# Mutational analysis of a nanobody against a HicB-like antitoxin

The target was a bacterial protein containing a HicB-like antitoxin domain of a toxin-antitoxin system. Its site combined β-strands, an adjoining loop and a helical surface bearing both hydrophobic and acidic side chains.

Target sequence: MRYAIVIEKGESNYGAYVPDLPGCVAVGETLTEVRRLIEEAIEMHLEDMQENQQTIPVPVSTCEYVETRCTKSTSISFSG

Starting nanobody: EVQLVESGGRLVRTGGSLRLSCAASGFTSSIKLMGWFRQAPGKEREVVAAIRTDSDSSWHADFVKGRFTISRDNAKNTVYLQMNSLKPEDTAVYYCAANPSVLFTAGERHNYWGQGTQVTVSS

Co-folded model of the target and the binder:
Amino acid sequence: MRYAIVIEKGESNYGAYVPDLPGCVAVGETLTEVRRLIEEAIEMHLEDMQENQQTIPVPVSTCEYVETRCTKSTSISFSG
Amino acid sequence: EVQLVESGGRLVRTGGSLRLSCAASGFTSSIKLMGWFRQAPGKEREVVAAIRTDSDSSWHADFVKGRFTISRDNAKNTVYLQMNSLKPEDTAVYYCAANPSVLFTAGERHNYWGQGTQVTVSS
């Protein structure tokens, strides 16, 4: 069973969350770290649900990239 | 062995502001992540914001970005949630949580939990 994750790059960290499991999040210093941590969080979350005899949510979310018609990224720096 | 005590929940009007506090005591040196969950009636408990105790690195859920800010004091035993531009859909019980790792799950036995504090936003 596969759950989609979202990894957000912050100014100095990475955050990851799981659209179909709103109780799962990880905060890492690197992409590799946060990817590993969110996997662990998902496993712990599902184990807890099984032990409490809760129905495991079926994964219904997918994450995709879409190409935009924007022809270049404009770098905007206004912090002075 | 870690105790979390929340305070600050109350009734506020739409557009108002509120600050929640969570004081940690006990074996707090083992805690690497602190944060806030919320649970509205009939809904799943969800992560609102999280902050690392070793670096102050933080994360906020999309539904509160720009409105809520997690922070902690210099003593590193208290975290805050500053809640601005409150909406009726922010009405929930807010729970402080702490974890010895840098992850959260909503399972009751995987985190240390506070008792919760009620936030009610009236129209």

Residues are numbered sequentially along each chain, without an antibody scheme. In the starting model, the binder's CDR3 formed backbone hydrogen bonds with target G23, V25 and V27 and lay against the helical surface, while CDR1, CDR2 and framework residues met the strands and loops. All structures and binding outcomes were computational estimates, and none was measured. Each trial mutated the incumbent, the best nanobody up to that point.

## 1. L33→V + S58→D + E108→R + H110→P

L33→V + S58→D + E108→R + H110→P was predicted to be severely damaging. Originally, L33 touched target V27, the S58 backbone bonded to target N13, and H110 rested on target M44 and D48. The variant could not be placed reliably, and no single mutation could be blamed.

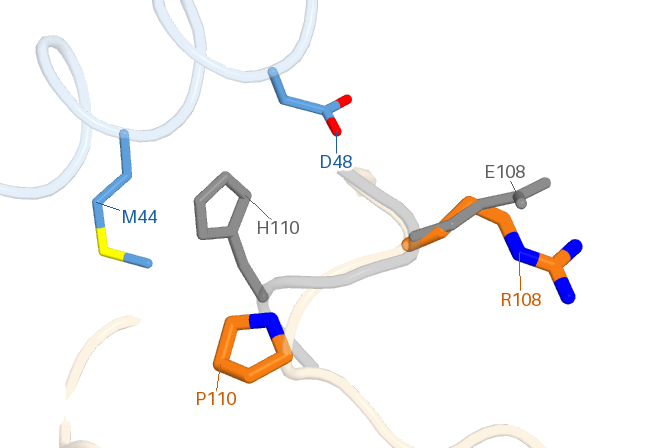
E108→R and H110→P near target M44 and D48, with old side chains gray, new ones orange and target residues blue. These views use one predicted model apiece and draw its polar contacts as dashes; the text counts only contacts that most of the models share.

## 2. L33→H + A50→D + S55→D + S101→R

Heavy damage was predicted for L33→H + A50→D + S55→D + S101→R. No dependable binding arrangement emerged. A50 had grazed hydrophobic target V27, and S55 acidic target E29, so aspartate plausibly suited neither position, although the mutations were not separated.

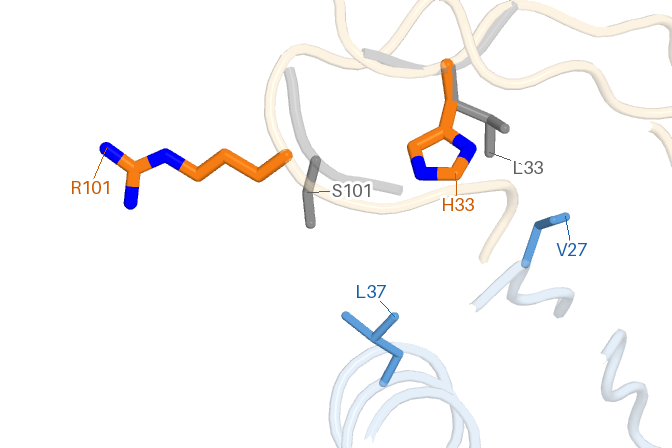
S101→R and L33→H laid onto the earlier design's pose, with target V27 and L37.

## 3. L103→F

L103→F was predicted to be tolerated, but brought no gain and was not retained. Phenylalanine kept leucine's contacts with target A26, E40, A41 and M44 and reached target L37. Lost hydrogen bonds to target P22 and H45 may have offset the extra packing.

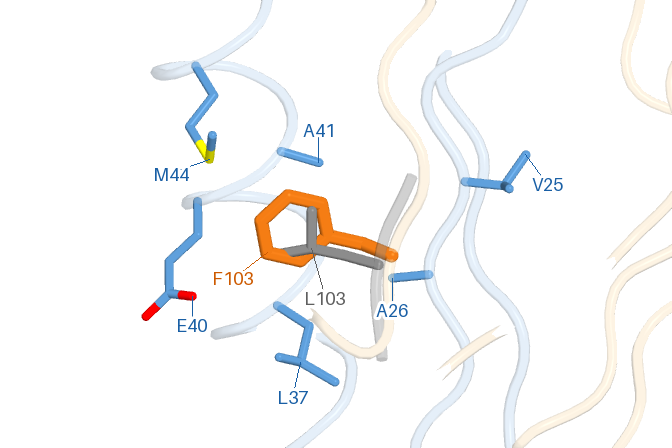
L103→F among target V25, A26, L37, E40, A41 and M44.

## 4. V102→Y

V102→Y was predicted to be strongly advantageous and entered the incumbent. Both residues made a backbone hydrogen bond with target V27 and leaned on target L37. Elsewhere, binder D54 no longer sat near like-charged target E29, but the contacts did not clearly explain so large a gain.

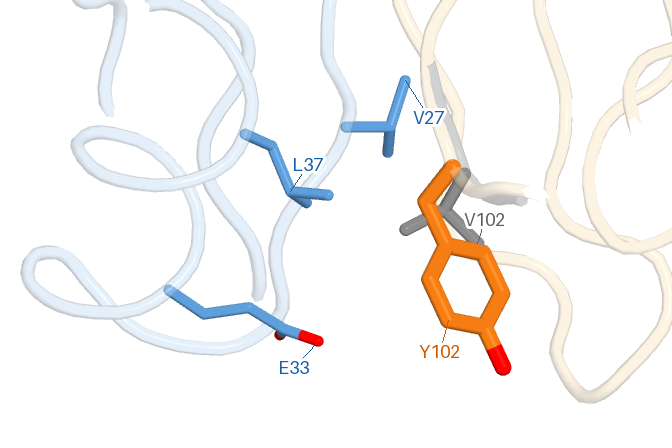
V102→Y beside target V27, E33 and L37.

## 5. L103→D

The prediction for L103→D was damaging. Aspartate still touched target A26 and A41 but gave up packing on target E40 and M44. A carboxylate probably fitted poorly in this largely hydrophobic patch, particularly beside the negative charge of target E40.

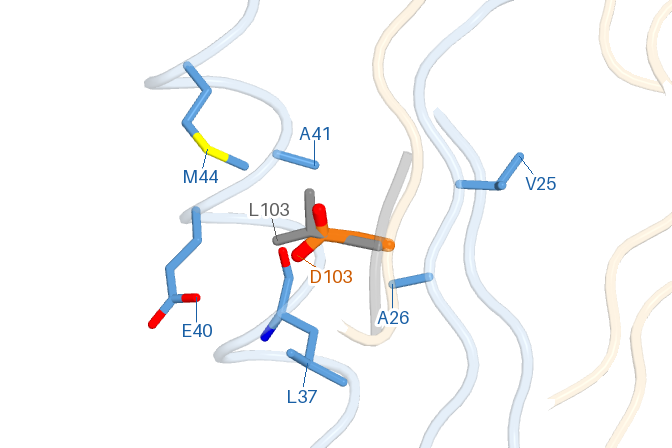
L103→D among target V25, A26, L37, E40, A41 and M44.

## 6. F104→L

F104→L, predicted to be advantageous, was carried forward. The incumbent's phenylalanine made only a backbone hydrogen bond with target V25, whereas leucine also packed against it. Binder S57 and T105 gained hydrogen bonds to target N13 and H45 while some other contacts lapsed, suggesting that the smaller side chain let the interface settle differently.

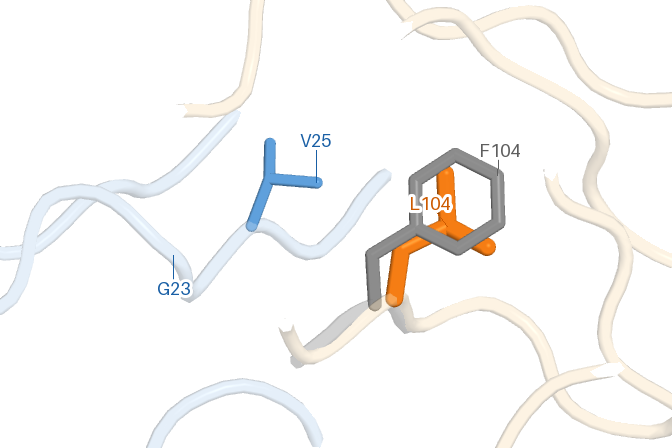
F104→L beside target G23 and V25.

## 7. L103→F

On the updated incumbent, L103→F was predicted to be neutral and was not kept. Both side chains covered target A26, E40, A41 and M44, while binder T105 exchanged its hydrogen bond to target H45 for packing. The patch apparently accepted either hydrophobic shape.

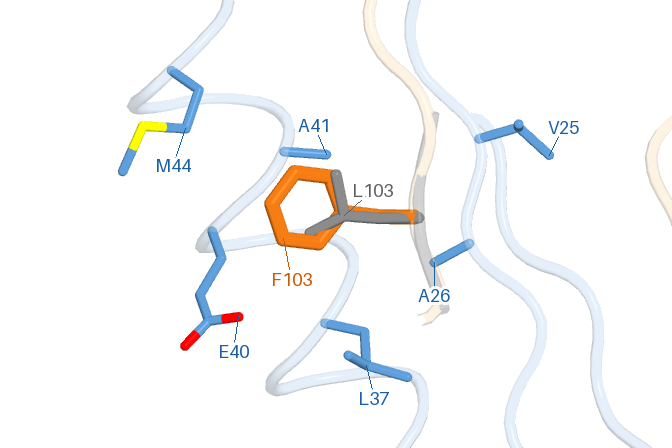
L103→F with target V25, A26, L37, E40, A41 and M44.

## 8. S101→R

S101→R was predicted to be tolerated, leaving the incumbent unchanged. Serine had only brushed target L37, whereas arginine formed a salt bridge with target E40 and lay against target M44. The cost of desolvating and ordering a long, charged side chain may have cancelled the benefit.

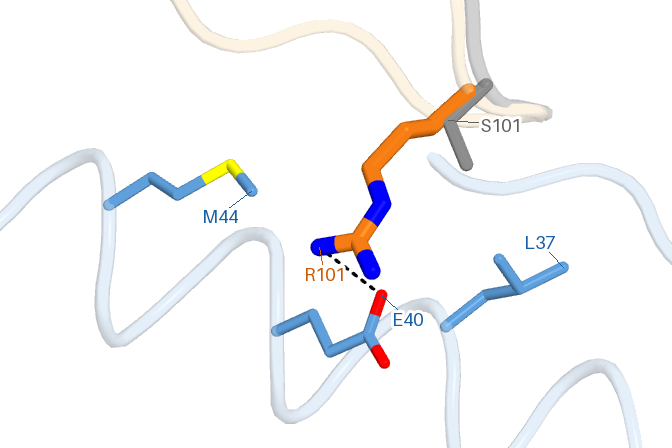
S101→R near target L37, E40 and M44.

## 9. L103→F + A106→F + R109→S + H110→N

Together, L103→F + A106→F + R109→S + H110→N were predicted to be damaging. F103 and F106 preserved their predecessors' contacts. However, S109 replaced salt bridges to target D48 and E51 with a hydrogen bond to the former, and N110 lacked histidine's bond to the target M44 backbone. Since L103→F alone had been neutral, the other mutations or their combination were probably responsible.

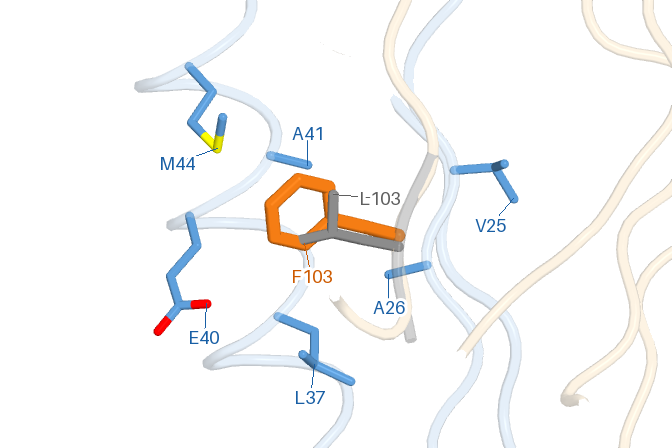
L103→F against target V25, A26, L37, E40, A41 and M44.

## 10. L33→W

L33→W was predicted to be highly damaging. This CDR1 leucine had rested on target V27, and with tryptophan no credible complex was obtained. The indole ring was probably too bulky for the space beside the strand.

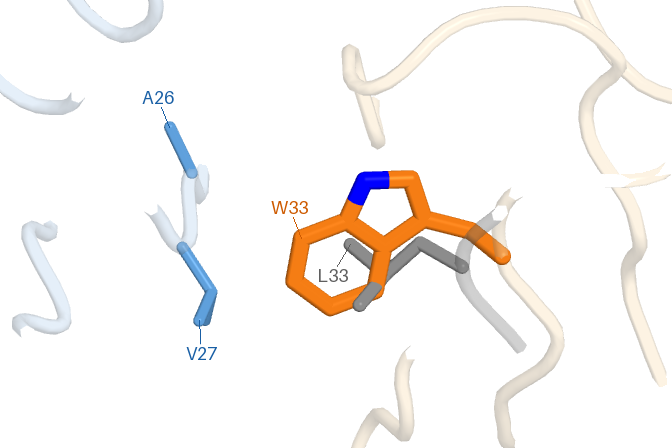
L33→W beside target A26 and V27.

## 11. Y102→V

The reversion Y102→V was predicted to be severely damaging. Valine still touched target L37, but the backbone hydrogen bond to target V27 disappeared and binder D54 again approached target E29. Valine had made that bond in the starting design, so tyrosine may have supported the overall binding geometry rather than this bond alone.

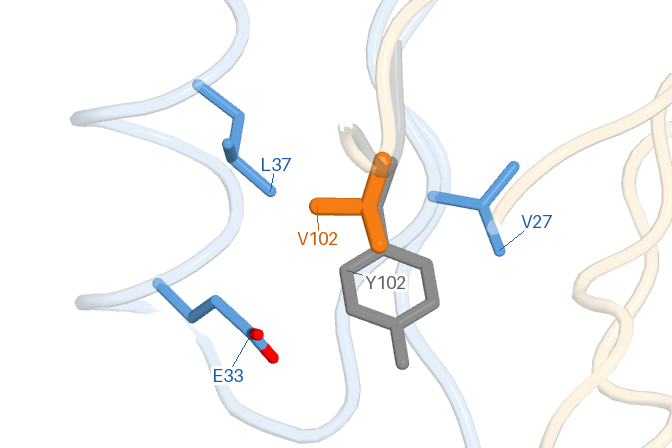
Y102→V beside target V27, E33 and L37.

## 12. R109→Y

R109→Y was predicted to be tolerated and was not adopted. Tyrosine lay against target D48, replacing arginine's salt bridges with target D48 and E51. Those ion pairs therefore appeared dispensable.

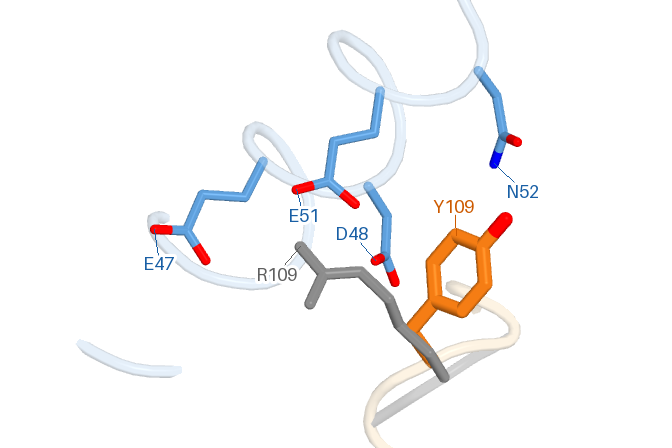
R109→Y near target E47, D48, E51 and N52.

## 13. E108→P

No appreciable change was predicted for E108→P, and the incumbent stood. Glutamate had skimmed target D48, and proline likewise only skimmed target D48 and N52. This peripheral position seemed to accept a rigid residue, despite hydrogen bonds lost elsewhere.

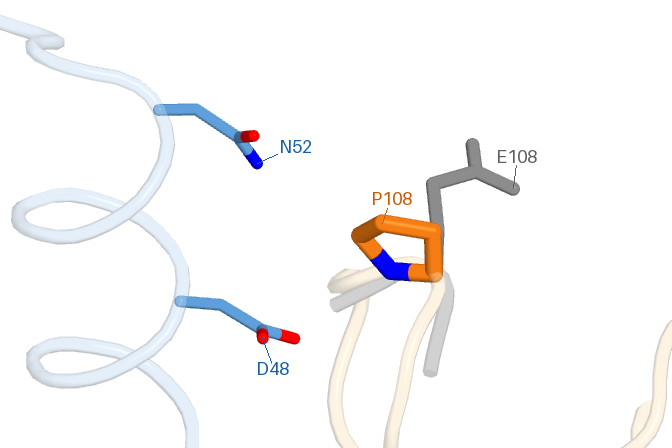
E108→P near target D48 and N52.

## 14. A50→W

A50→W was predicted to be strongly damaging. Tryptophan packed on target V25 and V27, which the CDR2 alanine had scarcely reached. However, binder R52 lost its hydrogen bond to the target V27 backbone and its salt bridge with target E29, suggesting that the ring displaced a valuable neighbour.

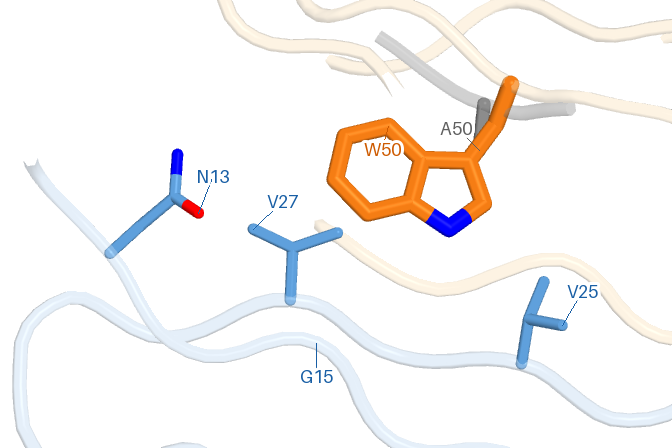
A50→W with target N13, G15, V25 and V27.

## 15. Y102→V + L103→I + G107→A + H110→K

The set Y102→V + L103→I + G107→A + H110→K was predicted to be very damaging. V102 lacked the backbone bond to target V27, I103 lost target A26, and K110 lost the bond to the target M44 backbone, although A107 reached target D48. Given trial 11, removing tyrosine could alone have accounted for the decline.

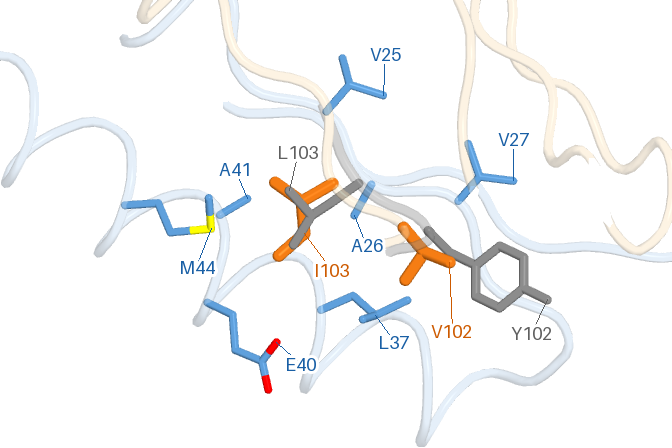
L103→I and Y102→V with target V25, A26, V27, L37, E40, A41 and M44.

## 16. K32→R + L103→F + A106→P + H110→V

K32→R + L103→F + A106→P + H110→V was predicted to be advantageous, and all four mutations joined the incumbent. Proline, which has no amide hydrogen, surrendered alanine's backbone bond to target G23 but nestled against target G23, C24 and H45. V110 lost histidine's hydrogen bond while packing on target M44 and D48. F103 kept leucine's partners, and position 32 made no persistent contact before or after. Broader packing may have outweighed the lost bonds, but no mutation could be credited individually.

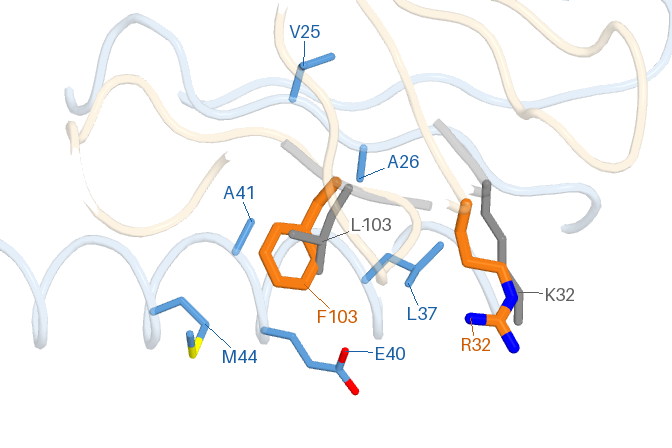
L103→F and K32→R with target V25, A26, L37, E40, A41 and M44.

## 17. S58→M

S58→M was predicted to be neutral and was not retained. Serine and methionine alike made only glancing contact with target N13 and V27, so the longer side chain apparently found nothing further to engage.

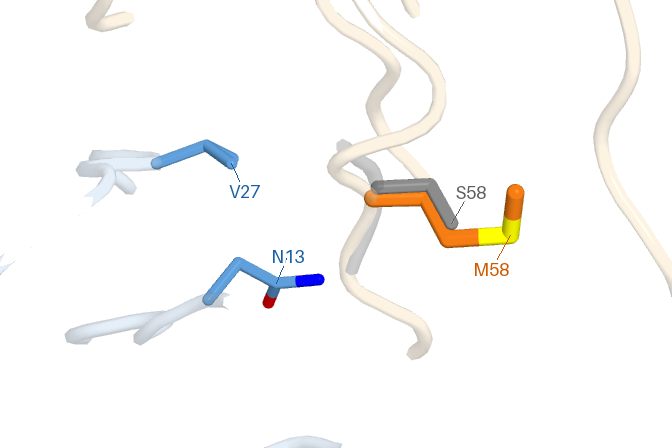
S58→M near target N13 and V27.

## 18. S55→G + S58→M + F103→L + V110→K

A damaging effect was predicted for S55→G + S58→M + F103→L + V110→K. Hydrogen bonds from binder S55 and S57 to target E29 vanished, while positions 58 and 103 kept their partners and K110 added a salt bridge with target E47. Loosening around target E29 was a plausible cause, though it was not isolated.

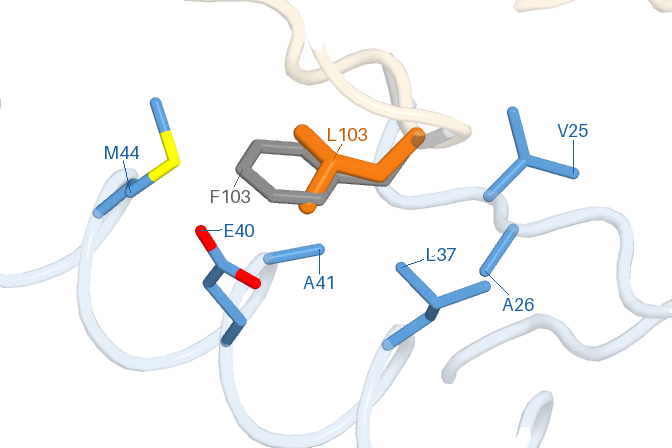
F103→L among target V25, A26, L37, E40, A41 and M44.

## 19. R109→M

R109→M was predicted to be tolerated, without displacing the incumbent. Arginine by now only grazed target D48 and N52. Methionine packed on target D48 and E51 and bonded to the former through its backbone, but these peripheral contacts seemed to matter little.

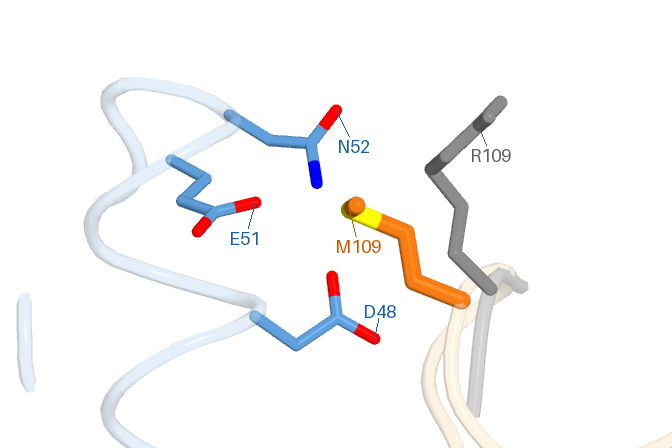
R109→M near target D48, E51 and N52.

## The resulting design and the target's preferences

The best design was the incumbent from trial 16, carrying K32→R + V102→Y + L103→F + F104→L + A106→P + H110→V. Its interface was modelled with confidence, and it was predicted to be far better than the starting nanobody.

Final sequence: EVQLVESGGRLVRTGGSLRLSCAASGFTSSIRLMGWFRQAPGKEREVVAAIRTDSDSSWHADFVKGRFTISRDNAKNTVYLQMNSLKPEDTAVYYCAANPSYFLTPGERVNYWGQGTQVTVSS

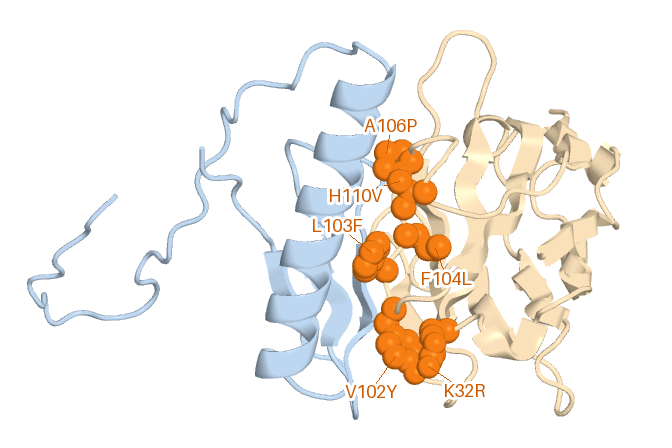
The whole final complex, with the target pale blue, the binder pale orange and side chains differing from the start as orange spheres.

The predictions favored a CDR3 that paired its backbone with target V25 and V27 while laying hydrophobic side chains against the strand and helical surface. Tyrosine at binder position 102 had the strongest support, followed by leucine at 104. Position 103 accepted leucine or phenylalanine, whereas P106 and V110 were supported only as part of a combination. Around this core, binder L33 covered target V27, W59 covered target G15, Y17 and V25, and R52, S55 and S57 supplied polar partners for target E29.

The predictions disfavored tryptophan at binder positions 33 and 50, aspartate at 103 and a return to valine at 102. Single mutations at 58, 101, 108 and 109 changed little, even when salt bridges were made or broken, suggesting that fit along the target strand mattered more than added charge pairing at the rim.